# Minibinder mutations at an acyl-CoA thioesterase interface

The target is an acyl-CoA thioesterase from Actinomycetota, or possibly one domain of it. Its site combines a strand, a neighbouring helix and nearby loops.

Target sequence: MGEESWLELRFRDVDAFGHVYHAEYLTFLDTLRARWFASVGVDDPEQYVVARVEIDYLSSLVLADDRVRATFEVERVGTSSVTLREAVIAGDGREVARTRVVVVLRDPATGASRPVRDHERTALALSKSSGSLD

Starting binder sequence: SRLAAVMRRALAAAPELADPAVRRAFRENAAYFVSKAAEFGLPLADDPTARRLPNGGLSVRFRKGDAYLSLEVSRRTDADGRERLTVIQELRQ

Computed backbone of the complex, before any changes:
Amino acid sequence: MGEESWLELRFRDVDAFGHVYHAEYLTFLDTLRARWFASVGVDDPEQYVVARVEIDYLSSLVLADDRVRATFEVERVGTSSVTLREAVIAGDGREVARTRVVVVLRDPATGASRPVRDHERTALALSKSSGSLD
Amino acid sequence: SRLAAVMRRALAAAPELADPAVRRAFRENAAYFVSKAAEFGLPLADDPTARRLPNGGLSVRFRKGDAYLSLEVSRRTDADGRERLTVIQELRQ
């Protein structure tokens, strides 16, 4: 479980100056968000469209940082959308980016948006209302 | 290329993109955006529009029929004195 929450940084992720490309932060989040959706019980956890992203780039990543993980917090559940507060965390614990993302759930059969199902809504609410972060 | 046309139009409309760090972040986010739209089979216009926002930021829209992608870029200084590049991406089908 712990190792599945991390992504290793790769040589191809960095530019000529050794810094991770800004676009890769969003790609890391795509991968880690799908894993998080699966862990909380969202059906078809890779089947969503990122409808809106706000991203603040806080700190550079370099290959020596080794790996990243992410945190996900539910801000809102709409009819077919989920709003998440997210963060990218480097191997040493630094917060390197912070995002607010709206995803729209997708029906894999039709490609169209779909409603959040009752069991998904409950699971997302429980992840938000787990109370103490201690 | 489509990305090159976006960058040319954006640079002409928004002096903030003269800053290499801002330009790099914008280009990389635009490339991500275009890639995600293609992944989901969304048609995009070949000739995007760019518009200066009242706050000094930049809005670029790729459009085909009813579908569009927009990318907005603005710069702000947070309470800690850090410069932040805020990128907002919107996708509508």
């Amino acid at each position: 479980m712990g190792e599945e929450s991390w992504l290793e940084l790769r040589f191809r992720d960095v530019d000529a100056f050794g810094h991770v490309y800004h676009a890769e932060y969003l790609t890391f989040l795509d991968t880690l968000r799908a894993r998080w959706f699966a862990s909380v019980g969202v059906d078809d956890p890779e089947q969503y469209v990122v409808a809106r992203v706000e991203i603040d780039y806080l700190s550079s990543l370099v290959l020596a940082d080794d790996r990243v993980r992410a945190t996900f917090e539910v801000e809102r559940v709409g009819t077919s959308s989920v709003t998440l507060r997210e963060a990218v965390i480097a191997g040493d614990g630094r917060e390197v980016a912070r995002t607010r993302v709206v995803v729209v759930l997708r029906d894999p059969a039709t490609g169209a948006s779909r409603p959040v199902r009752d069991h998904e809504r409950t699971a997302l609410a429980l992840s938000k209302s787990s109370g103490s972060l201690d | 290329s489509r990305l090159a046309a976006v960058m040319r139009r954006a640079l002409a409309a928004a002096p903030e993109l003269a800053d290499p760090a801002v330009r790099r972040a914008f280009r990389e986010n635009a490339a991500y955006f275009v890639s995600k739209a293609a992944e989901f089979g969304l048609p995009l216009a070949d000739d995007p529009t760019a518009r200066r926002l009242p706050n000094g930021g930049l809005s670029v829209r790729f459009r085909k029929g009813d579908a569009y992608l927009s990318l907005e870029v603005s710069r702000r200084t947070d309470a800690d004195g850090r410069e932040r590049l805020t990128v907002i991406q919107e996708l509508r089908q």

The 93-residue binder pairs its strand 4 with the target strand spanning Val49 to Tyr57, while its helix 2 lies against the target helix carrying His22, Ala23 and Leu26. All structures are computed, and every effect on binding reflects a calculated score rather than a measurement. Each trial starts from, and is compared with, the best design so far, called the template.

## Trial 1: p.Phe40Val

Binder Phe40, in helix 2, rests against target Val49 and Arg106. Valine here is predicted to be harmless, and the template stays. Val40 keeps only the Val49 contact, suggesting that the ring's contact with Arg106 is dispensable.

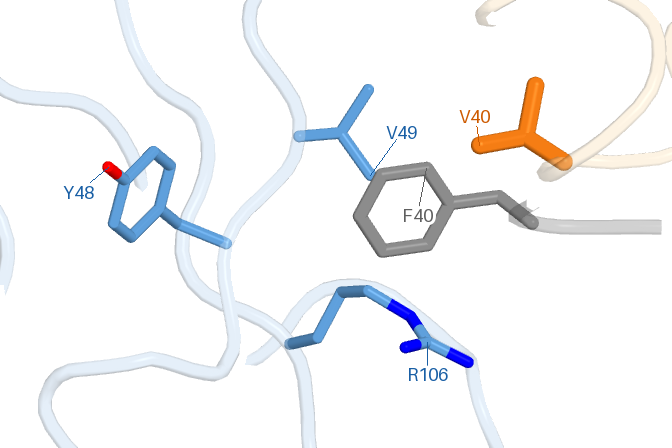
p.Phe40Val, with the old side chain gray, the new one orange, and target Tyr48, Val49 and Arg106 blue. In every panel, a dashed line is a polar contact in that particular model; the text follows the consensus of the predictions, so the two can differ.

## Trial 2: p.Asn29Leu, p.Phe40Arg

In binder helix 2, Asn29 hydrogen-bonds to target Tyr57, and Phe40 touches target Val49 and Arg106. The double mutant is superior by the score and becomes the template. Leu29 nestles against target His22 and Ala23, while Arg40 touches Val49 but brings a positive charge near Arg106. The nonpolar packing may outweigh that repulsion, though this trial cannot separate the mutations.

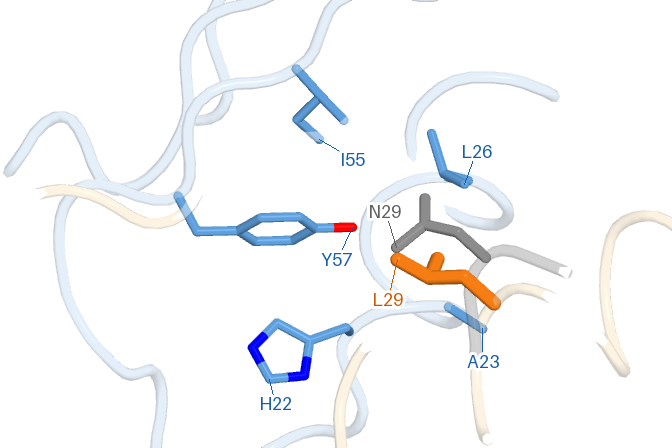
p.Asn29Leu among target His22, Ala23, Leu26, Ile55 and Tyr57.

## Trial 3: p.Arg40Phe, p.Leu58Phe

Binder Arg40 touches target Val49 near Arg106; binder Leu58, in strand 2, has no consistent target contact. The modelled interaction gets weaker. Phe40 reaches target Tyr48, Val49 and Arg106, Phe58 finds no partner, and binder Val87 loses target Tyr57. The larger residue at 58 might disturb the binder's sheet, but the cause is unresolved.

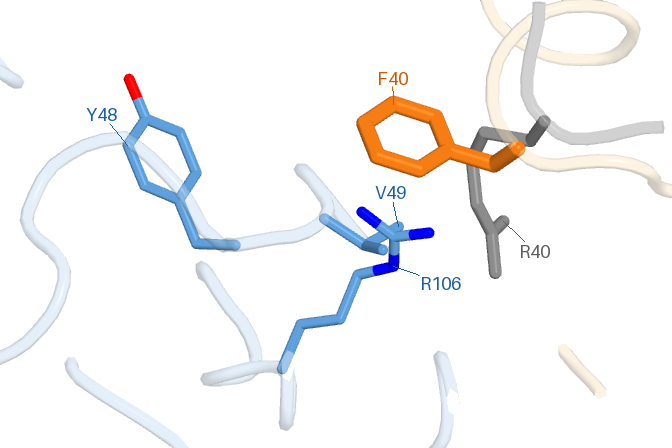
p.Arg40Phe beside target Tyr48, Val49 and Arg106.

## Trial 4: p.Tyr32Thr, p.Arg40Pro, p.Leu85Asp

Binder Tyr32 lies on target Ala23 and Leu26 and hydrogen-bonds to Asp30. Binder Arg40 touches target Val49, and Leu85, in strand 4, covers target His22 and Tyr57. The combination is predicted to be harmful. Thr32 only grazes Ala23, Pro40 loses contact, and Asp85 retains just the backbone hydrogen bond to Tyr57. Lost packing is a likely cause, and proline may also strain the helix.

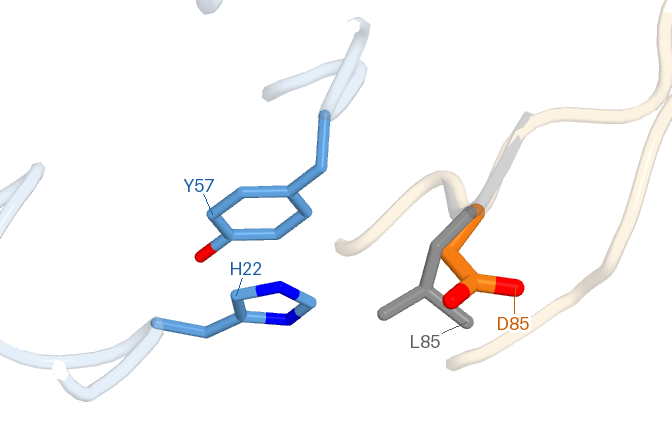
p.Leu85Asp with target His22 and Tyr57.

## Trial 5: p.Leu29Glu

Binder Leu29 sits against target His22 and Ala23. With glutamate there, the design is far less likely to bind, by the model. Glu29 touches and hydrogen-bonds to target Tyr57, but binder Ala25, Tyr32 and Phe33 each lose a contact with the target helix. One hydrogen bond probably cannot repay the cost of placing a charge in this largely nonpolar patch.

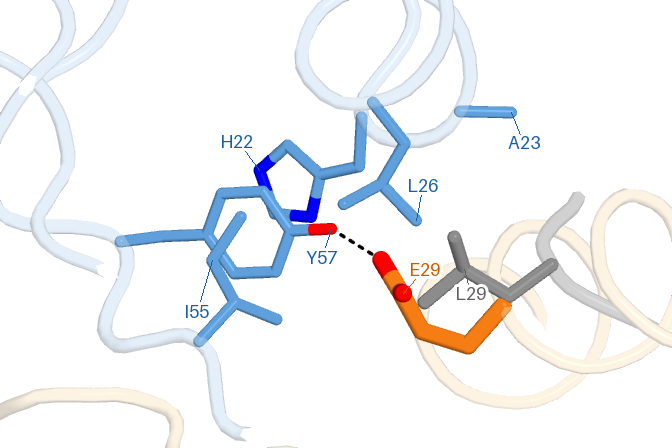
p.Leu29Glu among target His22, Ala23, Leu26, Ile55 and Tyr57.

## Trial 6: p.Arg40Val

Binder Arg40 contacts target Val49, close to target Arg106. The mutation is predicted to be helpful and is carried forward. Val40 keeps the Val49 contact, plausibly benefiting from the lack of charge repulsion. Phenylalanine also removes the charge in trial 3, but alongside a second mutation. The new template differs from the trial 1 variant only by Leu29, which supports that leucine's value.

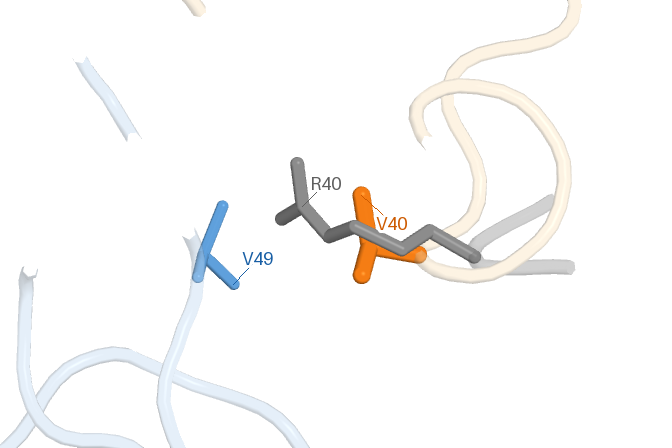
p.Arg40Val next to target Val49.

## Trial 7: p.Ala21Glu, p.Arg63Gln, p.Arg82Glu

Binder Ala21 (helix 2), Arg63 (strand 2) and Arg82 (strand 4) have no regular target partners. The variant is about equal by the score and is not adopted. Glu21 touches and hydrogen-bonds to target His22, while the other two remain unengaged. An exposed hydrogen bond may add little because water competes for it.

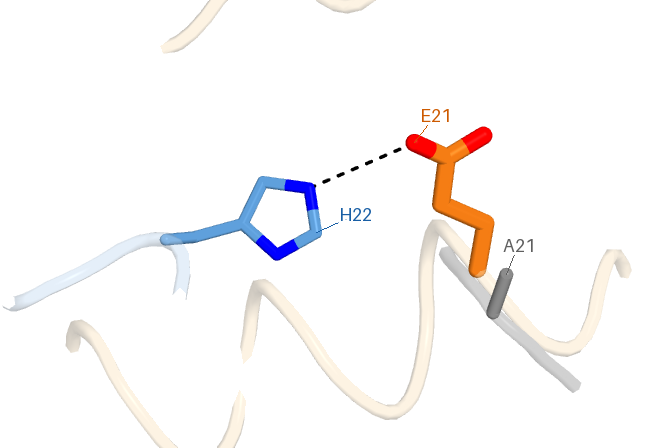
p.Ala21Glu with target His22.

## Trial 8: p.Arg24Lys, p.Leu85Val, p.Val87Arg

Binder Arg24, in helix 2, brushes target Phe17. In strand 4, Leu85 and Val87 meet target Tyr57 and Ile55 respectively, through both packing and backbone hydrogen bonds. The modelled interaction gets much weaker. Lys24 forms a salt bridge with target Asp15, but Val85 loses its hold on Tyr57. Arg87 keeps its backbone bond while shifting its packing to Tyr57, and binder Leu29 leaves the target helix. The strand mutations may disrupt a nonpolar cluster shared with helix 2.

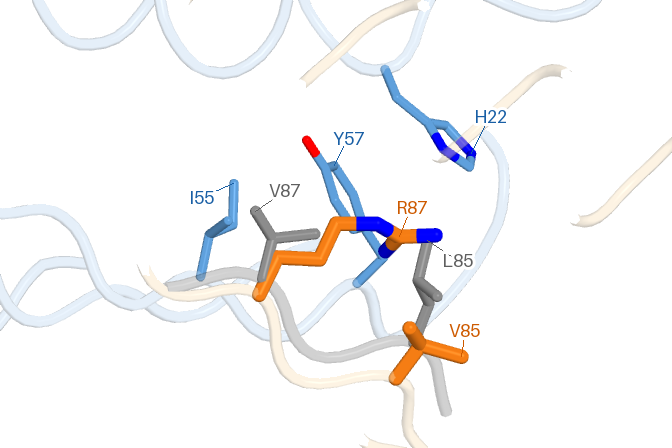
p.Val87Arg and p.Leu85Val with target His22, Ile55 and Tyr57.

## Trial 9: p.Ala21Glu, p.Phe62Leu

Neither binder Ala21 nor Phe62, in strand 2, reliably touches the target. The pair is predicted to be harmless, leaving the template unchanged. Glu21 only skims target His22 and Ser60, and Leu62 makes no lasting contact, consistent with both lying outside the interface core.

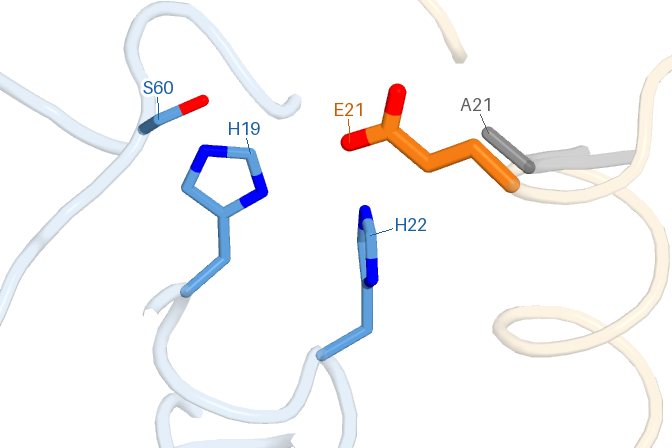
p.Ala21Glu near target His19, His22 and Ser60.

## Trial 10: p.Ala25Ser, p.Glu28Leu, p.Glu90Arg

In binder helix 2, Ala25 touches target His22, while Glu28 leans on target Tyr21 and hydrogen-bonds to the His22 backbone. Binder Glu90, in strand 4, forms a salt bridge with target Arg52. The variant is far inferior by the score. Ser25 adds a hydrogen bond to His22, but Leu28 keeps only the Tyr21 contact, and Arg90 faces the like charge of Arg52. Losing either glutamate could explain the drop.

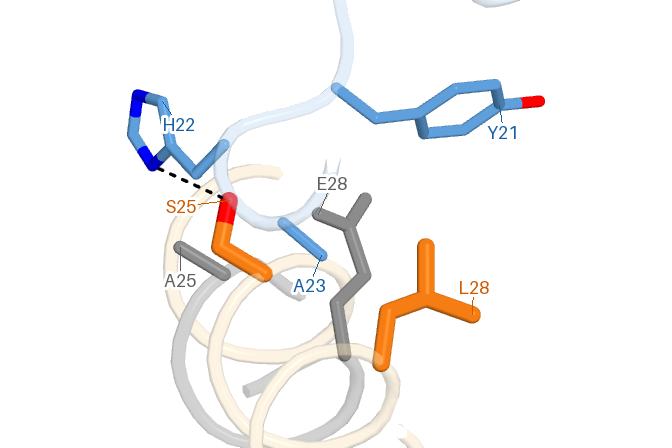
p.Glu28Leu and p.Ala25Ser with target Tyr21, His22 and Ala23.

## Trial 11: p.Tyr32Ile, p.Val87Asn, p.Ile88Asp

Binder Tyr32 covers target Ala23 and Leu26, Val87 pairs with target Ile55, and Ile88 lies against target Glu54. By the model, this variant is much less likely to bind. It cannot be placed reliably on the target, so its contacts are unknown. Asp88 might repel Glu54, and both asparagine and aspartate generally suit strands less well than the branched residues they replace.

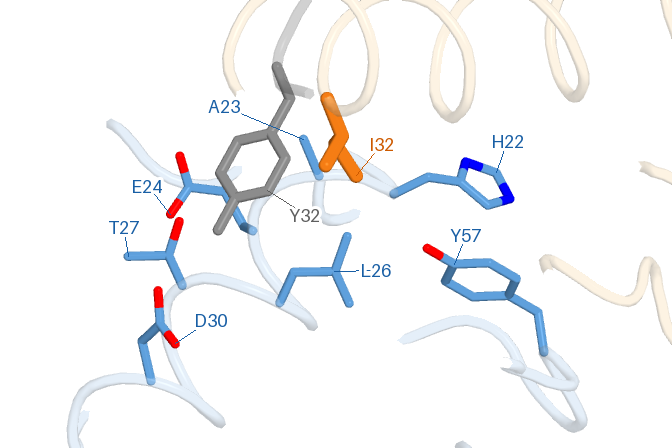
p.Tyr32Ile, overlaid on the template's pose, with target residues including Ala23, Leu26 and Asp30.

## Trial 12: p.Arg84Gln

Binder Arg84, in strand 4, lies across target Asp56 and Leu58, near target Arg98. The modelled interaction is essentially unchanged, and the template stands. Gln84 touches only Leu58, while binder Arg76 gains a salt bridge to Asp56. Relief from repulsion by Arg98 may offset the reduced packing.

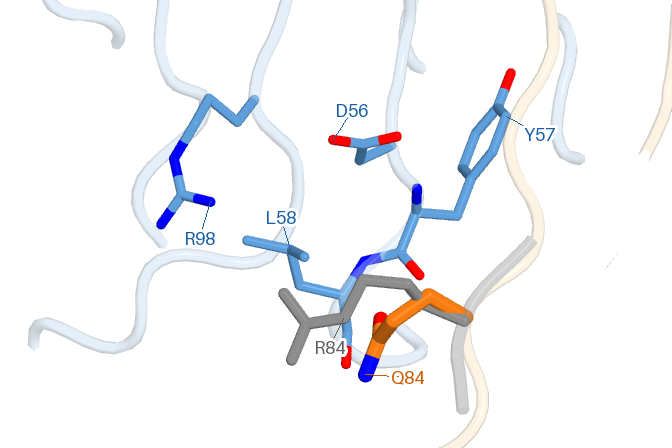
p.Arg84Gln with target Asp56, Tyr57, Leu58 and Arg98.

## Trial 13: p.Ala25Met

Binder Ala25 rests on target His22. Methionine is about equivalent by the score and is not retained. Met25 touches the same histidine and nothing more, so its extra length seems to find no use.

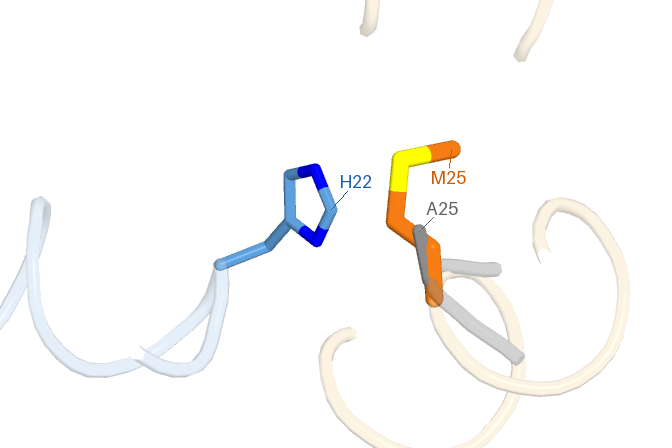
p.Ala25Met beside target His22.

## Trial 14: p.Glu28Ala, p.Phe33Glu, p.Glu90Tyr

Binder Glu28 engages target Tyr21 and the His22 backbone, Phe33 in helix 2 bridges target Leu26 and Val53, and Glu90 pairs with target Arg52. These mutations are predicted to be very harmful together. No dependable arrangement of the complex emerges, so any explanation is tentative. Glu33 would put a charge between nonpolar residues, while the other mutations remove two polar anchors.

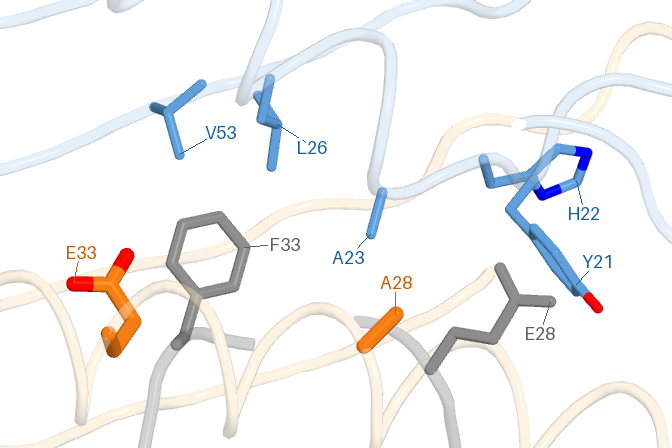
p.Glu28Ala and p.Phe33Glu with target Tyr21, His22, Ala23, Leu26 and Val53.

## Trial 15: p.Arg84Ile, p.Thr86Glu, p.Gln89Met

Along binder strand 4, Arg84 touches target Asp56 and Leu58, Thr86 hydrogen-bonds to Asp56, and Gln89 shares a backbone hydrogen bond with target Val53. The modelled interaction gets stronger, and all three mutations enter the template. Ile84 keeps both contacts without a charge near target Arg98. Met89 keeps the backbone bond and adds packing against target Val50, Arg52 and Val53. These gains may outweigh placing Glu86 beside the negative Asp56.

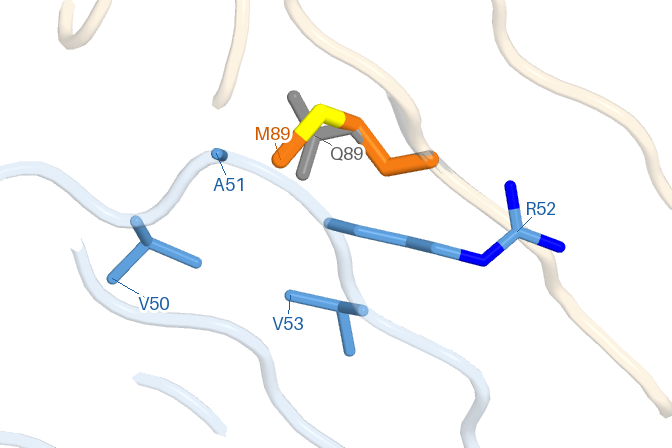
p.Gln89Met with target Val50, Ala51, Arg52 and Val53.

## Trial 16: p.Val34Leu, p.Ile84Arg, p.Glu86Thr

Binder Val34, in helix 2, has no stable target contact; Ile84 touches target Asp56 and Leu58, and Glu86 sits near Asp56. The set is predicted to be harmless, and the template is kept. Leu34 stays unengaged, while Arg84 forms a salt bridge and Thr86 a hydrogen bond with Asp56. That both positions can revert points to Met89 as the likely source of the previous gain.

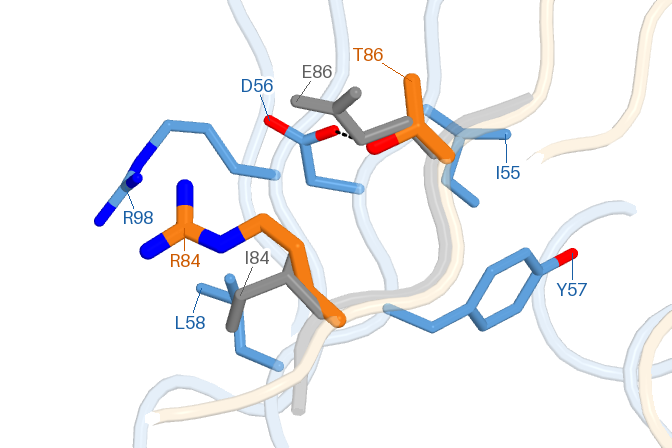
p.Ile84Arg and p.Glu86Thr with target residues including Asp56, Leu58 and Arg98.

## Trial 17: p.Ala21Glu, p.Ile84Arg, p.Met89Gln

Binder Ala21 has no regular partner, Ile84 touches target Asp56 and Leu58, and Met89 lies over target Val50, Arg52 and Val53. The variant is inferior by the score. Glu21 makes no lasting contact, Arg84 touches Leu58 near target Arg98, and Gln89 holds only Val53. Since Glu21 and Arg84 are tolerated in other combinations, losing methionine's packing is the likeliest cause.

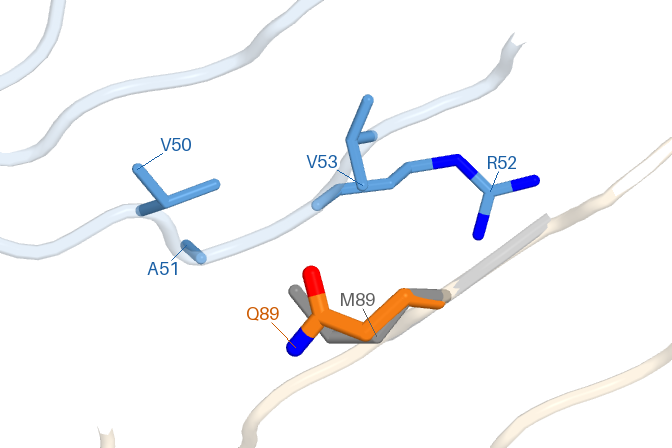
p.Met89Gln with target Val50, Ala51, Arg52 and Val53.

## Final design: p.Asn29Leu, p.Phe40Val, p.Arg84Ile, p.Thr86Glu, p.Gln89Met

The best design overall is the template from trial 15. By the model, it is far more likely to bind than the starting design, and its interface is predicted with confidence.

Final binder sequence: SRLAAVMRRALAAAPELADPAVRRAFRELAAYFVSKAAEVGLPLADDPTARRLPNGGLSVRFRKGDAYLSLEVSRRTDADGREILEVIMELRQ

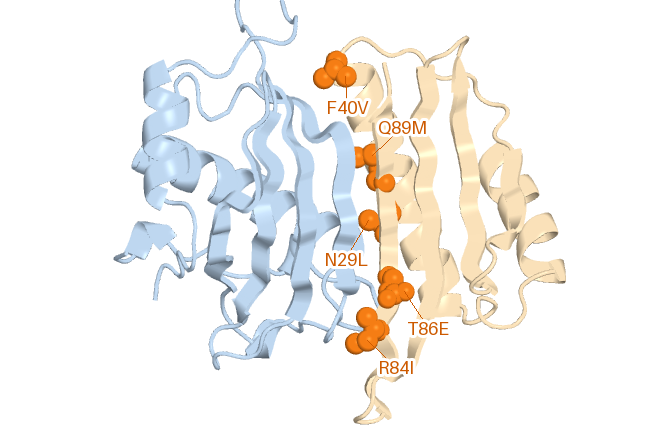
The final complex, with the target pale blue, the binder pale orange, and side chains that differ from the start as orange spheres.

## What the predictions favor

The predictions favor a binder strand whose backbone, at positions 85, 87, 89 and 91, pairs with target Tyr57, Ile55, Val53 and Ala51. Nonpolar side chains suit this strand: leucine at 85, valine at 87, isoleucine at 88, and a methionine at 89 that reaches target Val50.

On binder helix 2, they favor leucine at 29 against target His22 and Ala23, and valine over arginine at 40, beside target Val49 and Arg106. Aromatic binder residues at 32 and 33 cover target Leu26, while glutamates at 28 and 90 engage the target helix backbone and Arg52 respectively. Support for these four, as for the strand positions, comes only from combined mutations.

Binder positions 21, 25, 84 and 86 appear more permissive. The predictions argue against charges in the nonpolar cluster, most clearly at 29 and possibly at 33, 85 and 87. They also caution against positive residues facing target Arg52 or Arg106, and against trading packing for an isolated hydrogen bond.